# A nanobody against a GIY-YIG nuclease family protein

The target was a GIY-YIG nuclease family protein from a Synergistaceae bacterium, possibly a single domain of it.

Target sequence: MPGRPRPEKMSDNRFCVYLLRCDDGSLYCGIATDLDRRVREHREGKGARYTAAHHPVELVFATANRFDRGEAQSVERRVKRLRKAEKRVFLERLEGNEQREESAKNGKKASVGGEIRG

Starting nanobody (VHH) sequence: QVQLVESGGGSVQAGGSLRLSCAASGTISSVVVLGWFRQAPGKEREGVAALGRASRKTYYADSVKGRFTVSLDNAKNTVYLQMNSLKPEDTALYYCAAQRAYYTNPLNEDNYDYWGQGTQVTVSA

A model of the two together, with the target as the first chain:
């Protein structure tokens, strides 16, 4: 990070996209590299202006840490524009699609030329 | 990327107690739920207990509520299952497991990405 003398990285810097339910029933969408730390920050009133005013009561869903920052921000923006009832379903579907793509890249292939089953 | 190693299994008489440990290593920051599952002979594997790291909520199967307690020592990256008032029907191979994504039902094994080798618990009548 600019302005700080820190050793850079070797940690996982991929982001998840997550949903918190707040005490007024609203859903807050955010991104994080360390979900546990970020949720603690929200609960302590240090996470965002919105959750400082609307206390988070429950973690509803989070993707795995799959996205670079730009991808996560894009997903976050899209989720924020969805109706409340659609937010969780959208993210769960996205996570399922990403998991299937990950499995395909990791070498699962159907055999050719017969009825061979893995 | 995450390794899970269980320990603490063994044999005990009904009414006794055991504490299972699961040491996690690797990319721990990616783990959002830690869970315990068990498989008794001739039965399907079932969720026993789970702990959401971020939510801090604990979850238990009805059959173990009030007897088992799941806890986490973040400094040691170790999750525990304290099993009290053990019954013969608790006899099973117990697995530690971890999820990268967070789902509402944390006792659903289909959502767990990493699994330990298991530790045997045997409870004599």
């Amino acid at each position: 990070m600019p302005g700080r003398p820190r050793p850079e990285k070797m940690s996982d810097n991929r982001f998840c996209v997550y949903l918190l339910r707040c005490d007024d029933g609203s859903l807050y969408c955010g991104i994080a590299t360390d979900l546990d730390r970020r949720v603690r920050e929200h609960r302590e009133g240090k996470g965002a202006r919105y959750t400082a005013a609307h206390h988070p009561v429950e973690l509803v869903f989070a993707t795995a840490n799959r996205f670079d920052r730009g991808e996560a921000q894009s997903v976050e923006r899209r989720v924020k524009r969805l109706r409340k009832a659609e937010k969780r379903v959208f993210l769960e579907r996205l996570e399922g699609n990403e998991q299937r793509e990950e499995s395909a890249k990791n070498g699962k292939k159907a055999s050719v030329g017969g009825e061979i089953r893995g | 990327q995450v390794q899970l190693v269980e320990s603490g299994g063994g044999s005990v008489q009904a009414g006794g107690s055991l504490r299972l440990s699961c040491a996690a290593s690797g990319t721990i920051s990616s783990v959002v739920v830690l869970g315990w599952f068990r498989q008794a002979p001739g039965k399907e594997r079932e969720g026993v207990a789970a702990l959401g790291r971020a939510s801090r909520k604990t979850y238990y199967a009805d059959s173990v509520k009030g007897r088992f307690t799941v806890s986490l020592d973040n400094a040691k990256n170790t999750v525990y299952l304290q099993m009290n008032s053990l019954k013969p029907e608790d006899t099973a191979l117990y697995y530690c497991a971890a999820q990268r994504a967070y789902y509402t039902n944390p006792l659903n094994e289909d959502n767990y990405d990493y699994w330990g080798q298991g530790t045997q618990v045997t409870v004599s009548a």

The site comprised a strand running from E58 to A62, the loop after it, and helical surfaces on either side, one bearing L35, D36, V39 and R43 and the other R88, E92, E95 and Q99. Residues are numbered sequentially along each chain, not by an antibody scheme. All structures and changes in binding described here were predicted rather than measured.

## CDR3 and CDR2 at the flanking helices

The first candidate, T104→Y in CDR3, was predicted to bind much more weakly than the starting design. The threonine had formed a hydrogen bond with target R88. With tyrosine there, the nanobody could not be placed reliably, so its new contacts were unknown. A large aromatic ring may not have fitted where the short polar side chain had sat.

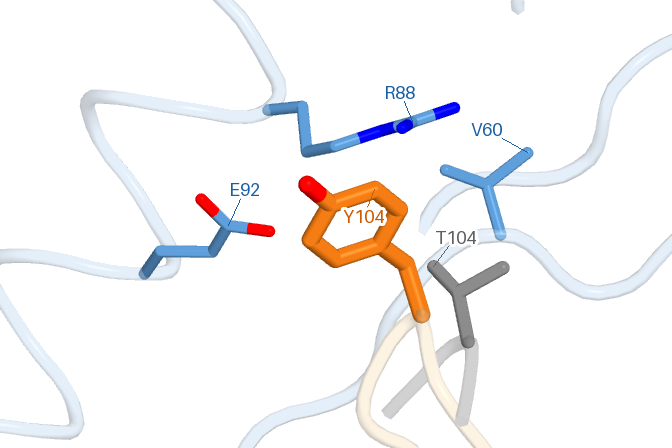
T104→Y near target V60, R88 and E92, with the old side chain in gray, the new one in orange and target residues in blue. Only one of the repeated predictions is pictured each time, with dashes for its possible hydrogen bonds; the text goes by what most predictions agree on, which may be fewer bonds.

A54→Y, in CDR2, also underperformed the starting design by a wide margin in silico. The alanine had rested against target L35, D36 and V39, while its backbone hydrogen-bonded to D36 and R43. No dependable binding mode emerged with tyrosine. A backbone held that close to a helix probably left little room for a ring.

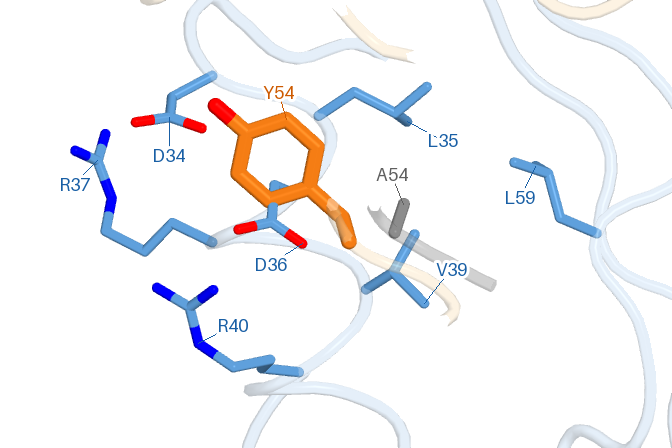
A54→Y laid onto the earlier design's pose, with target L35, D36, V39 and L59 among the residues drawn.

With R56→H, also in CDR2, predicted binding was essentially unchanged. The arginine had been near two positive target residues, R40 and R43, whereas histidine made no lasting contact. Removing a possible repulsion brought no gain, perhaps because the flexible arginine had paid little for it.

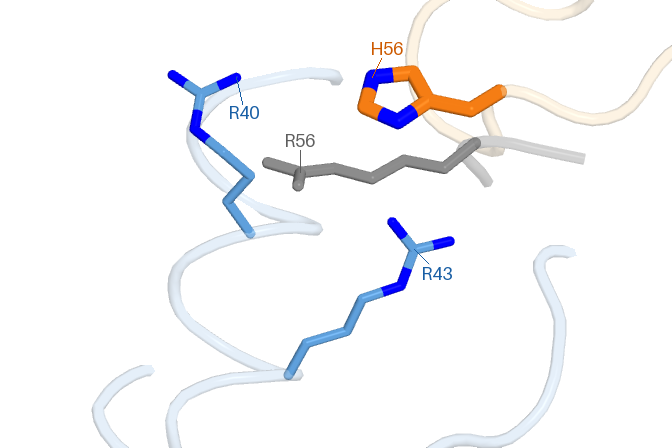
R56→H beside target R40 and R43.

A54→T left the modelled interface about as good as before. The nanobody shifted, and threonine touched target D36, V39 and now L59. It kept the backbone hydrogen bond to R43 but lost both the one to D36 and the contact with L35. A small branched side chain evidently fitted, with gains and losses that may have cancelled. The starting design remained the best design so far.

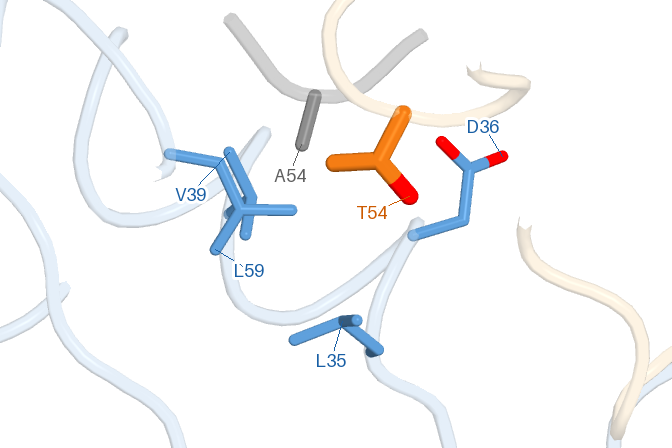
A54→T with target L35, D36, V39 and L59.

## CDR3 along the central strand

For Y102→W, the modelled interface deteriorated sharply. The tyrosine had lain along target L59, V60, F61 and A62, forming a backbone-to-backbone hydrogen bond with A62. The tryptophan candidate had no convincing docked position. Such backbone pairing demands close alignment, which the broader double ring may have prevented.

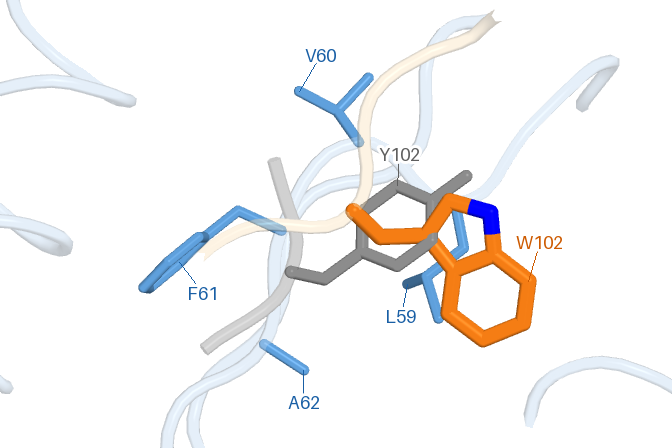
Y102→W alongside target L59, V60, F61 and A62.

Next door, A101→I was predicted to bind far worse. Alanine's methyl group had been tucked against target T63 and E95, and with isoleucine the placement of the nanobody became uncertain. The likeliest reading was that the added bulk held CDR3 away from the strand. Neither substitution was kept.

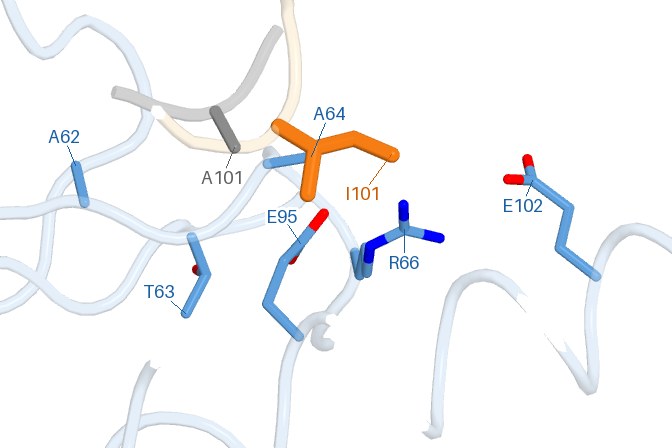
A101→I laid onto the earlier design's pose, near target residues including T63, A64 and E95.

## CDR2 against the L35 helix

The candidate with A54→R was predicted to bind much more weakly than the starting design. Arginine could in principle have paired with target D36, but no trustworthy complex was obtained. It was probably too long for the space alanine had occupied against L35, D36 and V39, and the helix carried several arginines of its own.

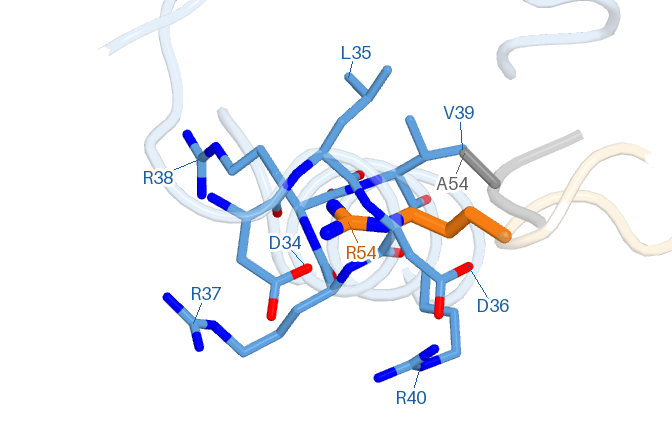
A54→R laid onto the earlier design's pose, with target residues D34 through R40.

A54→W likewise fell far behind in silico. Alanine's close packing and backbone hydrogen bonds again gave way to an unresolved binding mode. Tyrosine, arginine and tryptophan differ widely in chemistry, so their shared result pointed to size as the problem.

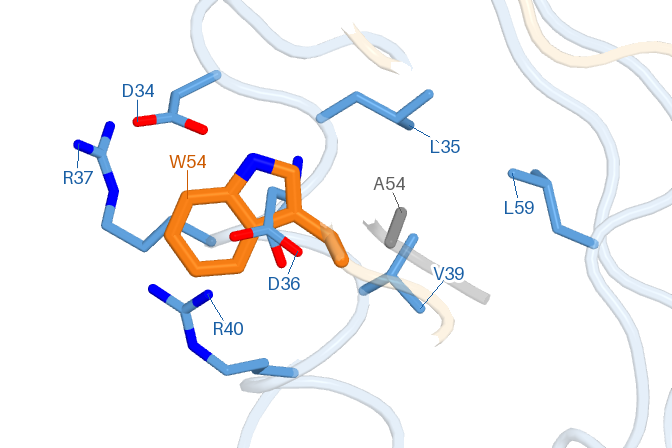
A54→W laid onto the earlier design's pose, near target residues including L35, D36, V39 and L59.

A54→V was predicted to bind more tightly and became the best design so far. Valine retained alanine's contacts with target L35, D36 and V39 and added L59, although the backbone hydrogen bonds were lost. As the nanobody shifted, its R56 moved away from target R43 and formed a salt bridge with D36. Valine has nearly the shape of threonine, with a methyl in place of the hydroxyl, which plausibly suited this largely hydrophobic patch better. The rearranged charges may also have helped.

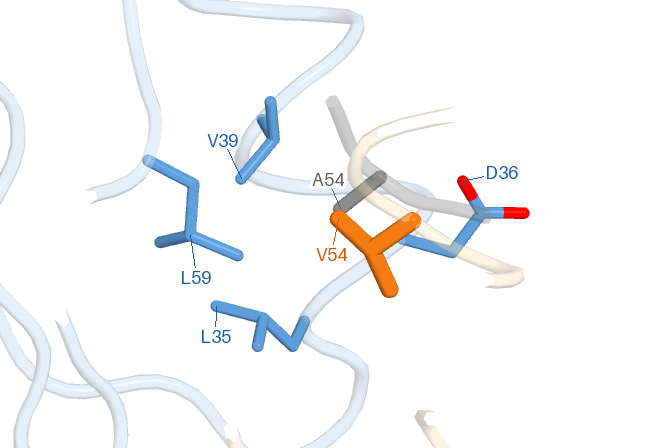
A54→V with target L35, D36, V39 and L59.

Added to that design, S55→L made the modelled interface worse. Serine had only grazed target R43, while leucine lay against V39, R43 and E58. However, the nanobody moved, losing a salt bridge from its K57 to target E58 and a backbone hydrogen bond from its D110 to target Q99. The local packing seemed to cost more elsewhere than it gained, and serine stayed.

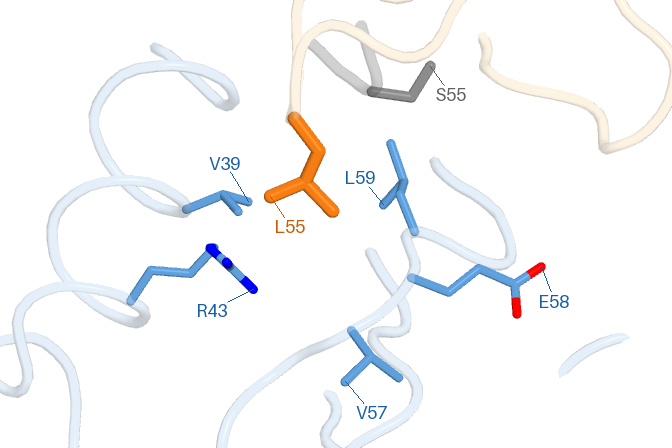
S55→L near target V39, R43, V57, E58 and L59.

## The loops around E58 and R88

T104→E outperformed the A54→V design in silico. In that design, threonine had hydrogen-bonded to target R88 and the backbone of V60. Glutamate replaced these bonds with a salt bridge to R88, while also coming near the negative E58. The attraction apparently outweighed that repulsion, and a flexible acid could reach the arginine without the bulk of the tyrosine tried earlier. A54→V/T104→E became the best design so far.

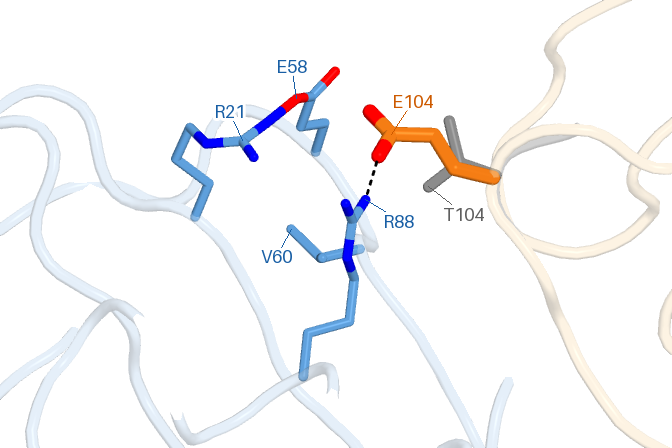
T104→E among target R21, E58, V60 and R88.

S55→L, repeated on this background, was again predicted to bind worse. Leucine once more exchanged serine's marginal contact with target R43 for packing against V39, R43 and E58, and the nanobody shifted. This time the salt bridge between binder R56 and target D36 was lost. In both backgrounds, then, leucine appeared to pull the nanobody away from polar contacts.

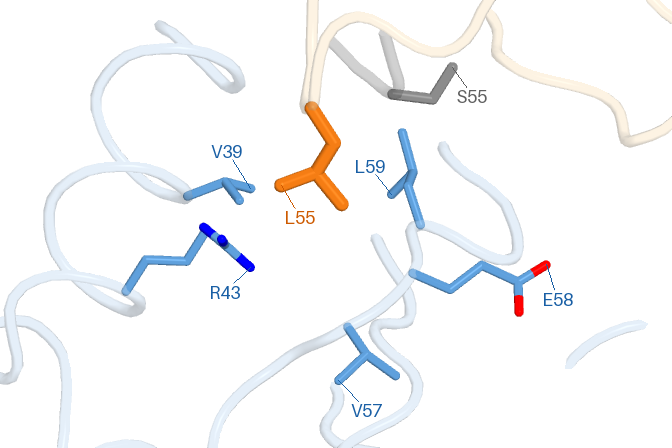
S55→L in the design carrying E104, with target V39, R43, V57, E58 and L59.

P106→L, in CDR3, made no appreciable difference to predicted binding. Neither proline nor leucine touched the target consistently. Elsewhere, binder E104 gained a salt bridge with target R21 and contact with V60, and binder D113 hydrogen-bonded to target Q99. These additions did not translate into an advantage, and the substitution was dropped.

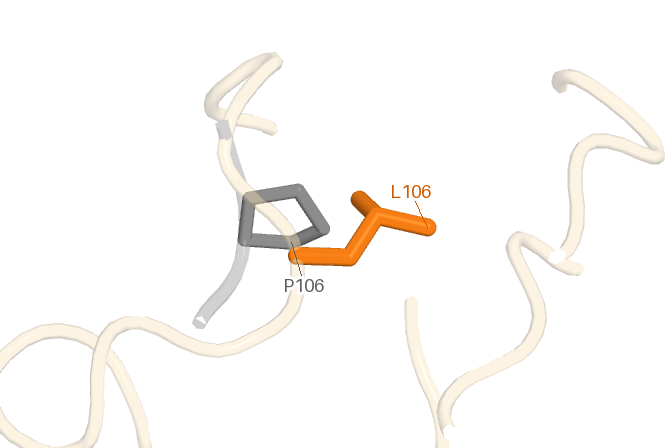
P106→L, with no target residue close enough to be drawn.

## Around L35, D36 and F61

With R53→M in CDR2, the nanobody was predicted to bind more weakly than the best design so far. Both side chains merely brushed target D36, and the candidate even gained the hydrogen bond from binder D113 to target Q99. The contacts did not explain the decline. Arginine may have offered longer-range attraction to D36 or supported the loop's shape, and it was retained.

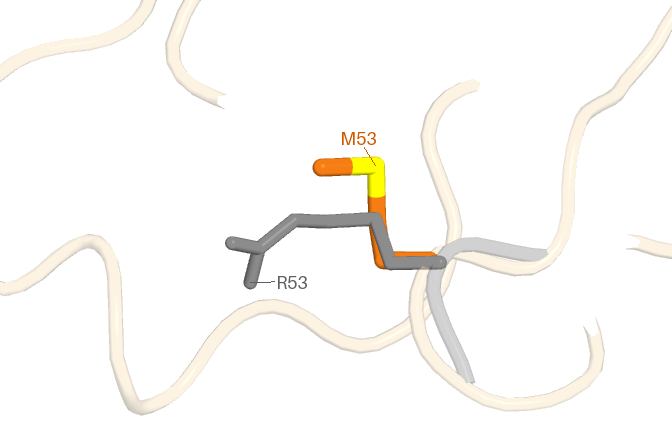
R53→M, with no target residue near enough to be shown.

The modelled interface improved with V32→L in CDR1. In the A54→V/T104→E design, valine had scarcely reached target L35, whereas the longer leucine packed against it. One extra carbon probably closed a hydrophobic gap. The D113 hydrogen bond to target Q99 appeared too, but it had also accompanied candidates that did not improve, making the packing the likelier cause. This substitution was carried forward into the new best design so far.

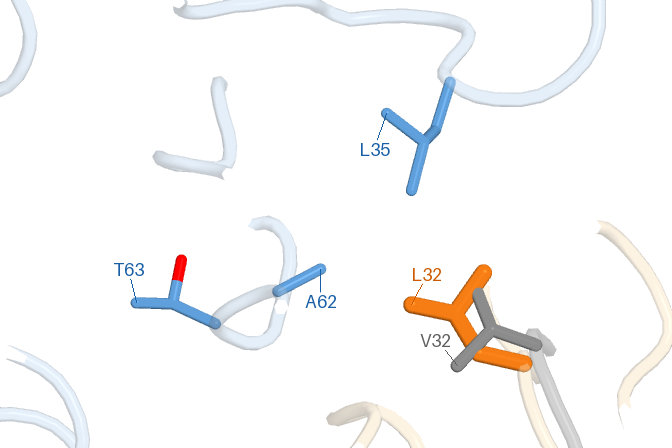
V32→L beside target L35, A62 and T63.

Y103→F, in CDR3, underperformed that design in silico. Both rings lay against target F61, E92 and E95, so the packing partners did not account for the difference. Binder E104 did end up near the like-charged target E92, a possible penalty. The tyrosine hydroxyl may also have suited these acidic surroundings, although no hydrogen bond from it was identified. Tyrosine was kept.

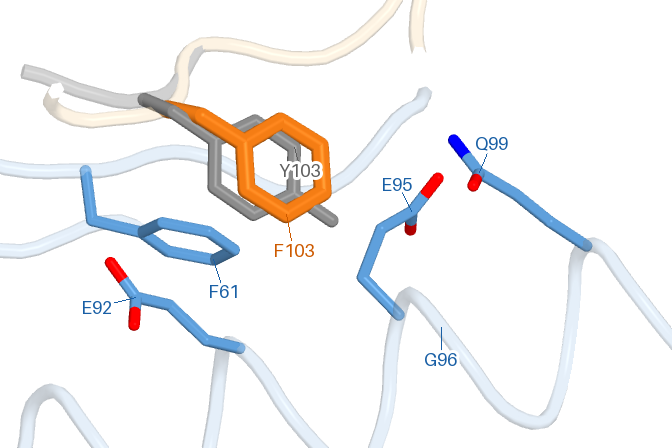
Y103→F with target F61, E92, E95, G96 and Q99.

## The resulting interface

The best design overall carried V32→L/A54→V/T104→E. It was predicted to bind much more tightly than the starting nanobody, with a confidently modelled interface.

Final sequence: QVQLVESGGGSVQAGGSLRLSCAASGTISSVLVLGWFRQAPGKEREGVAALGRVSRKTYYADSVKGRFTVSLDNAKNTVYLQMNSLKPEDTALYYCAAQRAYYENPLNEDNYDYWGQGTQVTVSA

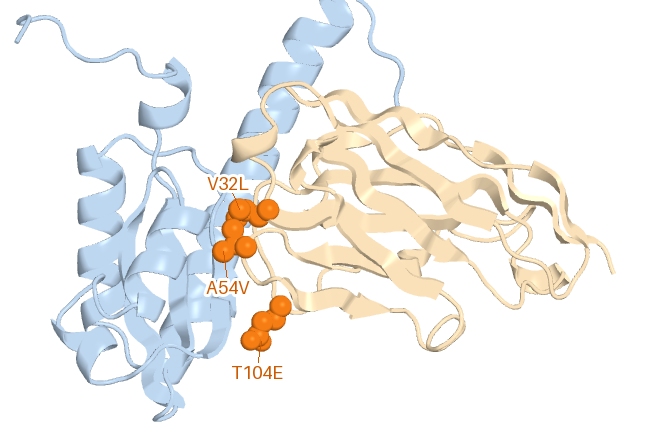
The whole final complex, with the target in pale blue, the nanobody in pale orange and the side chains that differ from the start as orange spheres.

## What the predictions favored

At the centre, the predictions favored a closely fitted CDR3: a small A101 against target T63 and E95, Y102 along L59 to A62 with its backbone paired to A62, and tyrosine over phenylalanine at 103 against F61, E92 and E95. On the L35 helix they favored aliphatic side chains of matched length, with leucine at 32 reaching L35 and valine at 54 contacting L35, D36, V39 and L59.

At the rim, they favored glutamate at 104 opposite target R88. The final model also paired binder K57 with target E58, R100 with E102 and D113 with Q99, although those binder positions were never varied. The substitutions at 56 and 106 were neutral, while R53 was preferred to methionine for unclear reasons.

The main thing to avoid was excess bulk. Large side chains at 54, isoleucine at 101, tryptophan at 102 and tyrosine at 104 all sharply weakened predicted binding, and leucine at 55 weakened it despite making more local contacts. The predictions favored modest extensions that reached a hydrophobic neighbour or an opposite charge while leaving CDR3 seated on the strand.